Designing a minibinder against a Phyllobacterium cupin protein

The target is a cupin domain-containing protein from Phyllobacterium.

Target sequence: MPNVISVHPLVVQAGPRVLSSGDPFAKARVVVFSAEDKIVAGSCGLASGTSGSTSYPHHELIIVRGGKLILDDGIRVVTLVQGSVAVVPQGISVGWSADVLAKWDFMSFAGEADPAAKETGIVLFDLDAPRPPSASPSAELLISAEPRCQNRRWYVDPSGEWTAGVWSSTPYHRRPMNYVYYEMMHMLEGQVEIGDGNGEDTIWSPGKTCLLPKGASLAWNSREDVLKIYGTWRPS

Starting binder sequence: DKEELFDQMIEILESQLEELESKKGKGNEDYDKGIKEYEKKLEKMKEMASNPDVDVDKFEDKFLLLFIMFNEILDLFD

Predicted structure:
């Protein structure tokens, strides 16, 4: 039975993986998880340098932990520094340059190119943007009172299966739920205990990133307000 | 545990060095030079790992740089 996988800090390597031959960062990736020839998650470290533009071979959520990553999508130059969050849609033309060591957590999805993104480019998250109310856990799973959850989707791929955004919740505790999707989550505020309910829970606190794999049975216990970045792939 | 984390990272880098060394002498001169430089940096990381005051983020930075170097060296083999 699969369990939570640490993306940051790096504690395990899932094995060498190259997403595709067109990946401009293939040599810079430390892959910790991959599945179904569709998703990859891990950390990326990029020494200083530049590259010309290439067609981006997958959708990618980027959460920068340090250094400076500069992306040029032909529409604008986007500068990503510690705390920056962005999606690079599949199919857009992207060049890059980097400072001493740009480092980020990533989740990628090899889907279909997004033709609309050629006009809108890289999606830069605004973490201060309001988040509308969203669904809470089903009542049959709740151990605690029902929380109030909020969500803002910043990107949805053309198939509708891969989404990335920002989610928050008041405290709650729920029984293990069977995950029918893959999620990478990065904690911005608060902490959460995640595990199978057998007392081997792991704690995810601000600055940490994990992957919740499809097929896992995981409980959620947060005792304070939490805020996270997510990337989710729900296969149809 | 910080010590366990550093040990796991070192183990990955040692496995990479073993892979590079398995191809030594079959590539060009720059490949063999790259292996020597990688080994030198890995030894410095092992020394760093024995220091209880080392910051986890700083150690991870070195790990990522060596991971990049590994891939650059493999390209020289072609």
């Amino acid at each position: 039975m699969p369990n939570v996988i640490s993306v940051h800090p790096l504690v395990v390597q899932a094995g060498p993986r190259v997403l595709s031959s067109g990946d401009p960062f293939a040599k810079a990736r430390v892959v910790v998880f991959s599945a179904e020839d569709k998703i990859v998650a891990g950390s990326c470290g990029l020494a200083s340098g530049t590259s010309g533009s290439t067609s981006y071979p997958h959708h990618e959520l980027i959460i920068v932990r340090g250094g400076k990553l500069i992306l040029d999508d032909g529409i604008r130059v986007v500068t990503l520094v510690q705390g920056s969050v962005a999606v690079v849609p599949q199919g857009i033309s992207v060049g890059w340059s980097a400072d001493v060591l740009a480092k980020w957590d990533f989740m990628s999805f090899a889907g279909e190119a997004d033709p609309a993104a050629k006009e809108t480019g890289i999606v830069l998250f605004d973490l201060d943007a309001p988040r509308p109310p969203s669904a809470s856990p089903s009542a049959e799973l709740l151990i605690s009172a029902e929380p109030r959850c909020q969500n803002r989707r910043w990107y949805v791929d053309p198939s509708g299966e891969w989404t990335a955004g920002v989610w928050s919740s008041t405290p709650y505790h729920r029984r293990p739920m069977n995950y029918v999707y893959y999620e990478m989550m990065h904690m911005l505020e608060g902490q959460v205990e995640i595990g199978d309910g057998n007392g081997e829970d792991t704690i995810w606190s601000p600055g940490k990133t994990c992957l919740l794999p499809k097929g896992a049975s995981l409980a959620w216990n947060s005792r304070e307000d939490v805020l996270k970045i997510y990337g989710t792939w729900r296969p149809s | 545990d910080k010590e366990e984390l550093f040990d796991q990272m070192i183990e990955i880098l040692e496995s990479q060095l073993e892979e590079l060394e398995s191809k030594k002498g079959k590539g060009n001169e720059d490949y063999d030079k790259g292996i020597k430089e990688y080994e030198k940096k890995l030894e410095k990381m092992k020394e760093m790992a024995s220091n209880p005051d080392v910051d986890v983020d700083k150690f991870e930075d070195k790990f990522l740089l060596l991971f990049i170097m590994f891939n650059e060296i493999l390209d020289l083999f072609d």

Every structure and effect described here is a model's prediction, plausible but untested by experiment.

Q: Is V56Y, in the binder's third helix, expected to be affinity-enhancing or affinity-reducing?

A: Expected to be strongly enhancing. Val56 has no lasting contact with the target, whereas Tyr56 lies against the target's His8 and Pro9 and hydrogen bonds to the backbone of its Leu10. A long aromatic side chain with a polar tip probably bridges a gap that valine cannot, though neighbouring contacts also shift. This variant becomes the parent sequence, the best design so far, on which further replacements are made.

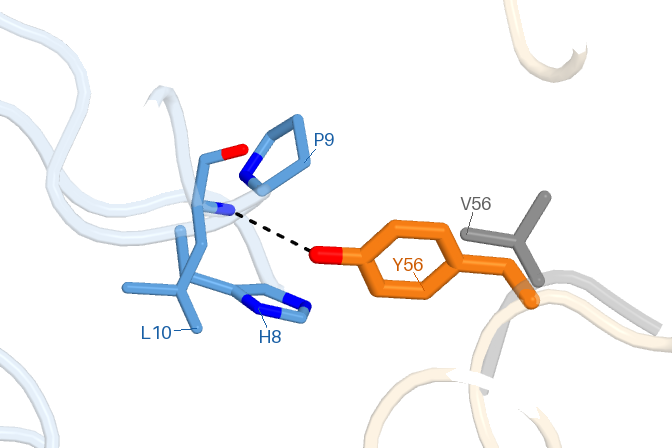
V56Y beside the target's His8, Pro9 and Leu10, with the old side chain gray, the new one orange and target residues blue. In every panel, a dashed line is a polar contact in that particular model; the text goes by what most predictions agree on, which may be fewer bonds.

Q: Is the L5I/D57E/L64E variant a weaker or stronger partner for the target?

A: Much weaker, the model predicts, with no reliable bound arrangement. In the parent sequence, Leu5 of the first helix touches the target's Pro9. In the third helix, Asp57 forms a salt bridge with the target's Lys103, and Leu64 rests on its Gly45 and Lys103. L64E is the likeliest culprit, since burying a carboxylate in place of leucine is costly, but the three effects cannot be separated. The variant is dropped.

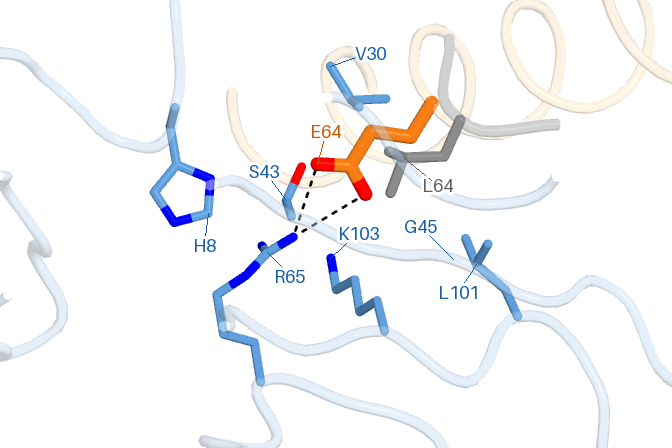
L64E among target residues including Val30, Gly45, Leu101 and Lys103.

Q: Is Y56I/E60A/D75A likely to hurt the interaction with the target?

A: Yes, it likely hurts it badly, and the binder can no longer be placed with confidence. Isoleucine lacks the ring and hydroxyl of Tyr56. The alanines, also in the third helix, remove the charges that pair the binder's Glu60 with the target's Arg65 and Lys103, and its Asp75 with the target's Lys27. Any of these losses could contribute. The parent sequence stays.

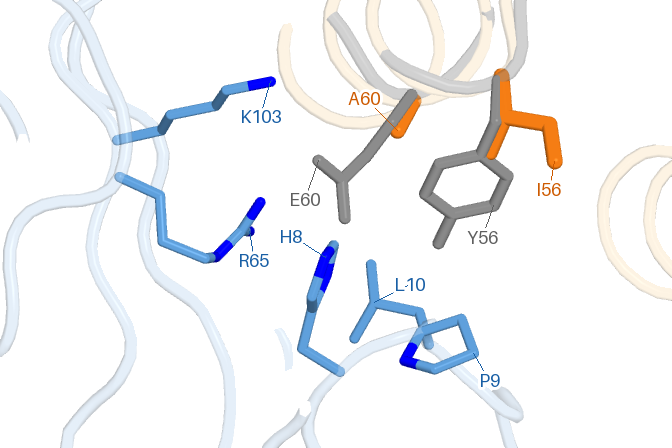
E60A and Y56I, laid onto the parent's pose, near the target's His8, Pro9, Leu10, Arg65 and Lys103.

Q: What is the net effect on binding when the parent sequence is altered to give the F63N variant?

A: A large predicted loss, again without a dependable model of the complex. Phe63, in the binder's third helix, covers a hydrophobic patch formed by the target's Leu10, Val12 and Val30. Asparagine is smaller and polar, and those side chains offer its amide no hydrogen-bonding partner, which probably explains why this one replacement is so damaging. Phe63 is kept.

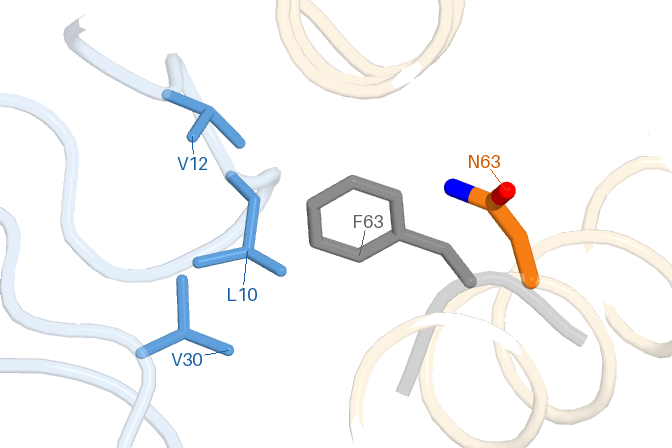
F63N, laid onto the parent's pose, with the target's Leu10, Val12 and Val30.

Q: Should we expect I12Y/L64F to enhance or reduce affinity?

A: It is expected to enhance it. In the binder's first helix, Ile12 touches the target's Val12 and Ala14, and Tyr12 retains the Val12 contact. The bigger structural change is at binder position 64. Where leucine reaches the target's Gly45 and Lys103, phenylalanine also spreads over Leu10, Val30, Ser43, Cys44 and Leu101. Glycine has no side chain, so it plausibly leaves room on these strands for a broad ring. This comparison cannot divide the credit, and both replacements enter the parent sequence.

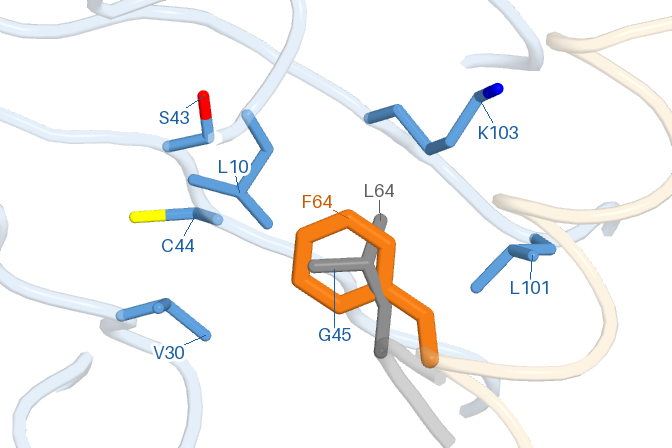
L64F with the target's Leu10, Val30, Ser43, Cys44, Gly45, Leu101 and Lys103.

Q: Does Y56L/D57Q/D75M make the binder a weaker or stronger partner?

A: Far weaker, according to the prediction. The binder's Leu56 still touches the target's Pro9, but loses the tyrosine's contact with His8 and its hydrogen bond to Leu10. Gln57, like Asp57 in the current parent, only grazes the target, while Met75 gives up the salt bridge to the target's Lys27. The binder's Met9 also loses contact with the target's Leu10. Removing Tyr56 is the leading suspect, since every design with an aliphatic residue there fares much worse, although the replacement is not isolated here. None of the three is kept.

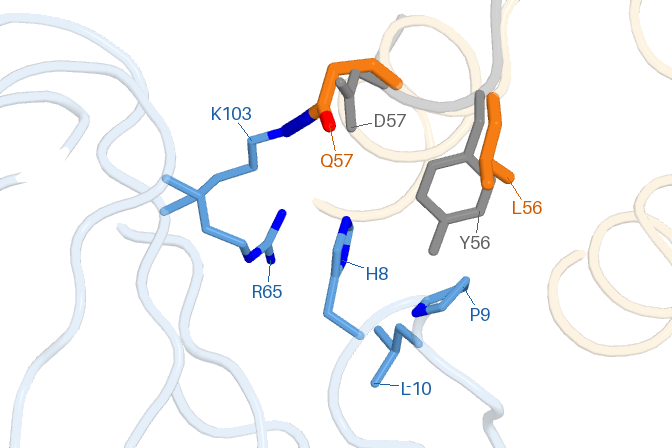
Y56L and D57Q near the target's His8, Pro9, Leu10, Arg65 and Lys103.

Q: Would F67Q/I68L/N71H, all in the binder's third helix, be likely to harm the interaction?

A: No, it should actually help. Phe67 lies on the target's Ala28, Arg29 and Val30, whereas Gln67 hydrogen bonds to the backbone of its Lys27 and Arg29. The binder's Leu68 sits against the target's Leu46 and Ala47, as isoleucine does. His71 stays against the target's Lys27 but lacks the asparagine's hydrogen bonds to that residue's backbone and to Arg17. An amide may suit the available backbone groups near position 67 better than a ring, but the gain belongs to the set as a whole. All three are carried forward.

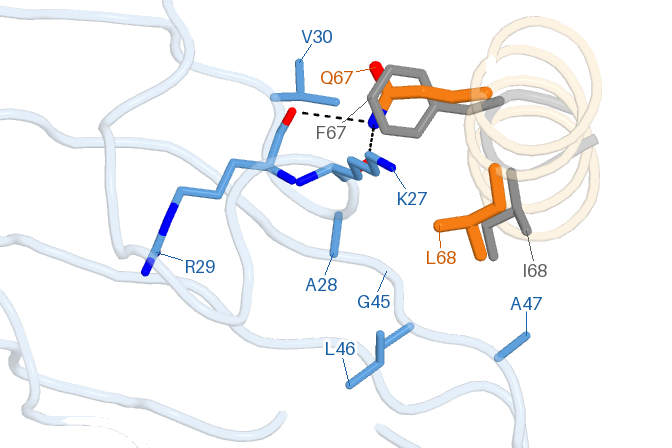
I68L and F67Q beside the target's Lys27, Ala28, Arg29, Val30, Leu46 and Ala47.

Q: What is the net effect of E11A on binding?

A: Essentially none is predicted. Glu11, in the binder's first helix, only brushes the target's Ala14, and alanine makes no persistent contact. With no salt bridge to the target at stake, there seems little to lose. The parent sequence is unchanged.

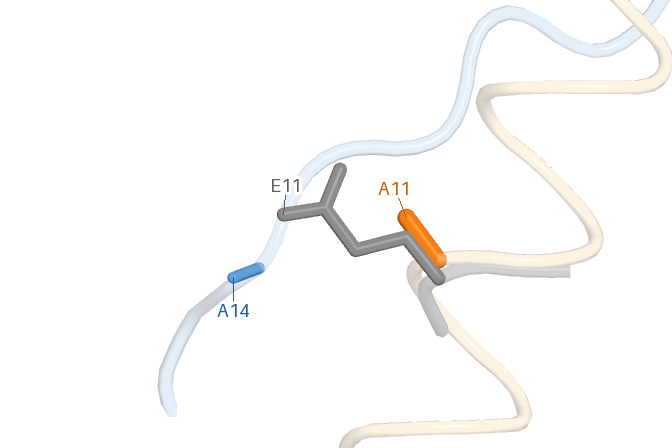
E11A near the target's Ala14.

Q: Is Q8M expected to raise or lower affinity?

A: Expected to do neither. Gln8, also in the binder's first helix, skims the target's Val11 and Val12, and Met8 settles against Val11. Methionine is a reasonable match for valine, but a small contact on this loop apparently adds too little to matter. Gln8 stays.

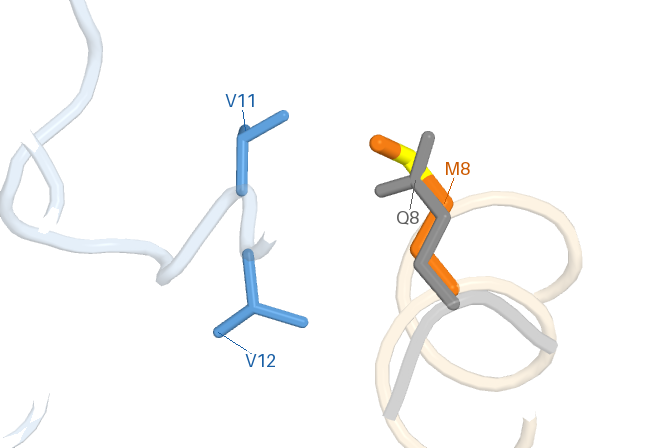
Q8M with the target's Val11 and Val12.

Q: Is the D75S variant a weaker or stronger partner for the target?

A: Apparently neither, in the model. Asp75, near the end of the binder's third helix, pairs with the target's Lys27, and serine loses that contact. Salt bridges at an interface's edge often contribute little, because water solvates the separated charges well. This also suggests that position 75 was not the main cause of the losses with Y56I/E60A/D75A and Y56L/D57Q/D75M. With no gain, the replacement is set aside.

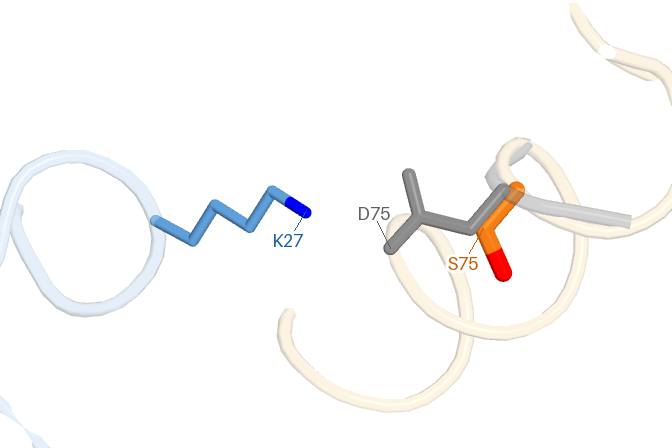
D75S next to the target's Lys27.

Q: Is E19W/D57Y/F64S likely to hurt the interaction?

A: Yes, it likely hurts it severely, and no trustworthy bound structure emerges. The binder's Glu19, in the first helix, has no regular contact with the target, and its Asp57 has only marginal ones. Phe64, however, is central, and serine would leave the surface around the target's Val30, Gly45 and Leu101 uncovered. That is the simplest explanation, though the added tryptophan and tyrosine could do harm of their own. The parent sequence stands.

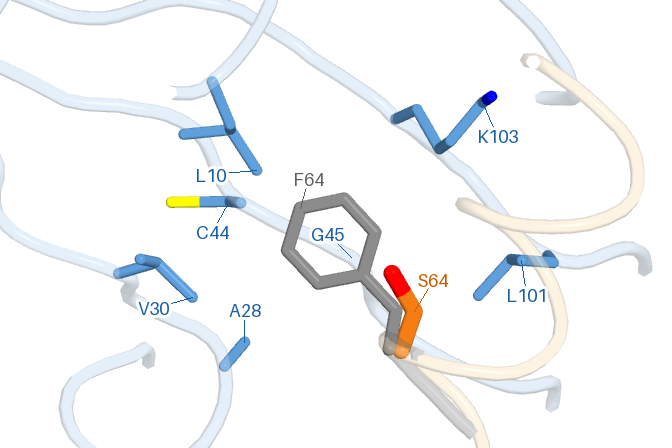
F64S, laid onto the parent's pose, with target residues including Leu10, Val30, Gly45, Leu101 and Lys103.

Q: What happens to binding when the parent sequence is altered by Y12I?

A: A net loss is predicted. In this parent, the binder's Tyr12 contacts the target's Val12 and Arg17, while isoleucine reaches only Val12. The hydrogen bond from the binder's Gln67 to the backbone of the target's Arg29 also disappears. This reversal isolates position 12 and suggests that the tyrosine contributed to the gain from I12Y/L64F. Tyr12 is retained.

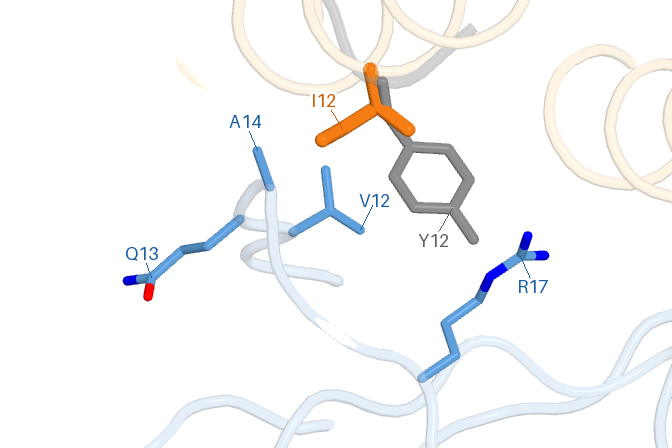
Y12I beside the target's Val12, Gln13, Ala14 and Arg17.

Q: Is Y12F expected to be affinity-enhancing or affinity-reducing?

A: Expected to be neither. The binder's Phe12 keeps the contact with the target's Val12 and loses the one with Arg17, just as isoleucine does. The Arg17 contact therefore cannot by itself explain tyrosine's advantage over isoleucine. The aromatic ring seems to be what matters against this loop, and the hydroxyl looks dispensable. The parent sequence keeps its tyrosine.

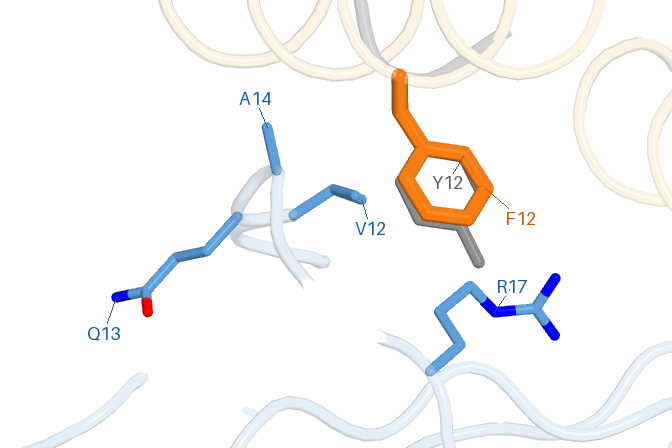
Y12F beside the target's Val12, Gln13, Ala14 and Arg17.

Q: Does M45L give the target a weaker or stronger partner?

A: Neither, by prediction. Position 45 is in the binder's second helix, where neither methionine nor leucine engages the target. Exchanging one helix-friendly hydrophobic residue for another probably leaves the fold intact. The replacement is not adopted.

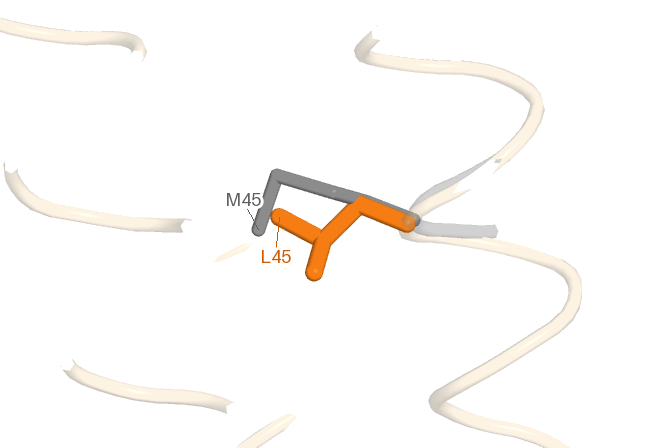
M45L, with no target residue close enough to be drawn.

Q: Is D57E likely to hurt the interaction with the target?

A: No, the predicted interaction stays about the same. The binder's Asp57 hardly reaches the target's His8, Arg65 and Lys103, while the longer glutamate hydrogen bonds to His8 and forms salt bridges with Arg65 and Lys103. These contacts would suggest a gain, so they do not explain the result; perhaps the binder's Glu60 and Asp61 already satisfy this positive patch. The tolerance also points away from D57E as the cause of the loss with L5I/D57E/L64E. Asp57 stays.

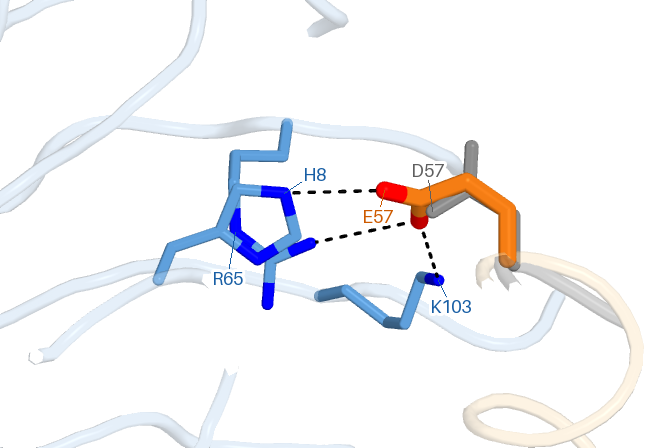
D57E with the target's His8, Arg65 and Lys103.

The best design overall carries I12Y/V56Y/L64F/F67Q/I68L/N71H. It is predicted to bind far better than the starting binder, through a confidently modelled interface.

Final binder sequence: DKEELFDQMIEYLESQLEELESKKGKGNEDYDKGIKEYEKKLEKMKEMASNPDVDYDKFEDKFFLLQLMFHEILDLFD

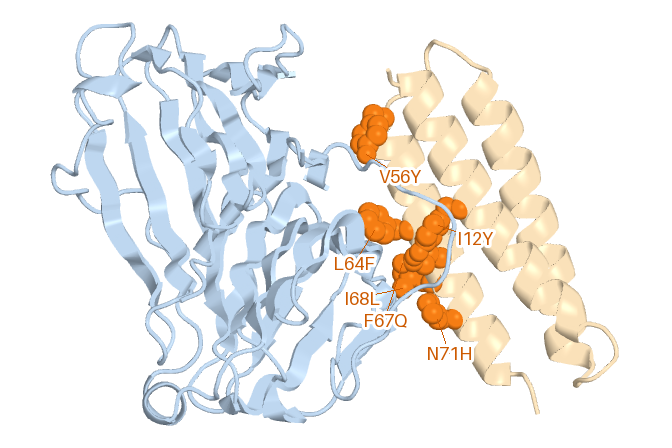
The whole final complex, with the target pale blue, the binder pale orange and side chains that differ from the start as orange spheres.

What, then, does this target want from a binder? The predictions favor an interface carried by the third helix, with aromatic side chains at its core. The binder's Tyr56 lies on the target's His8 and Pro9 and hydrogen bonds to the Leu10 backbone. Its Phe63 covers the target's Leu10 and Val30, and its Phe64 spans the surface around the target's Gly45. In the first helix, either tyrosine or phenylalanine at position 12 suits the target's Val12.

Around that core, the favored design uses Gln67 to reach the target's backbone at Lys27 and Arg29, accompanied by Leu68 and His71, though their individual worth is unresolved. The binder's acidic Glu60 and Asp61 face the target's basic Arg65 and Lys103, and its Leu5, Met9 and Leu65 add hydrophobic contacts.

The predictions argue against a small polar residue at binder position 63 and isoleucine at 12. From combined replacements, they also caution against polar or charged residues at 64 and aliphatic ones at 56. Single changes at binder positions 8, 11, 45, 57 and 75 make little difference, even when they add or remove a salt bridge, so the modelled binding depends most on aromatic side chains that fit the target's surface.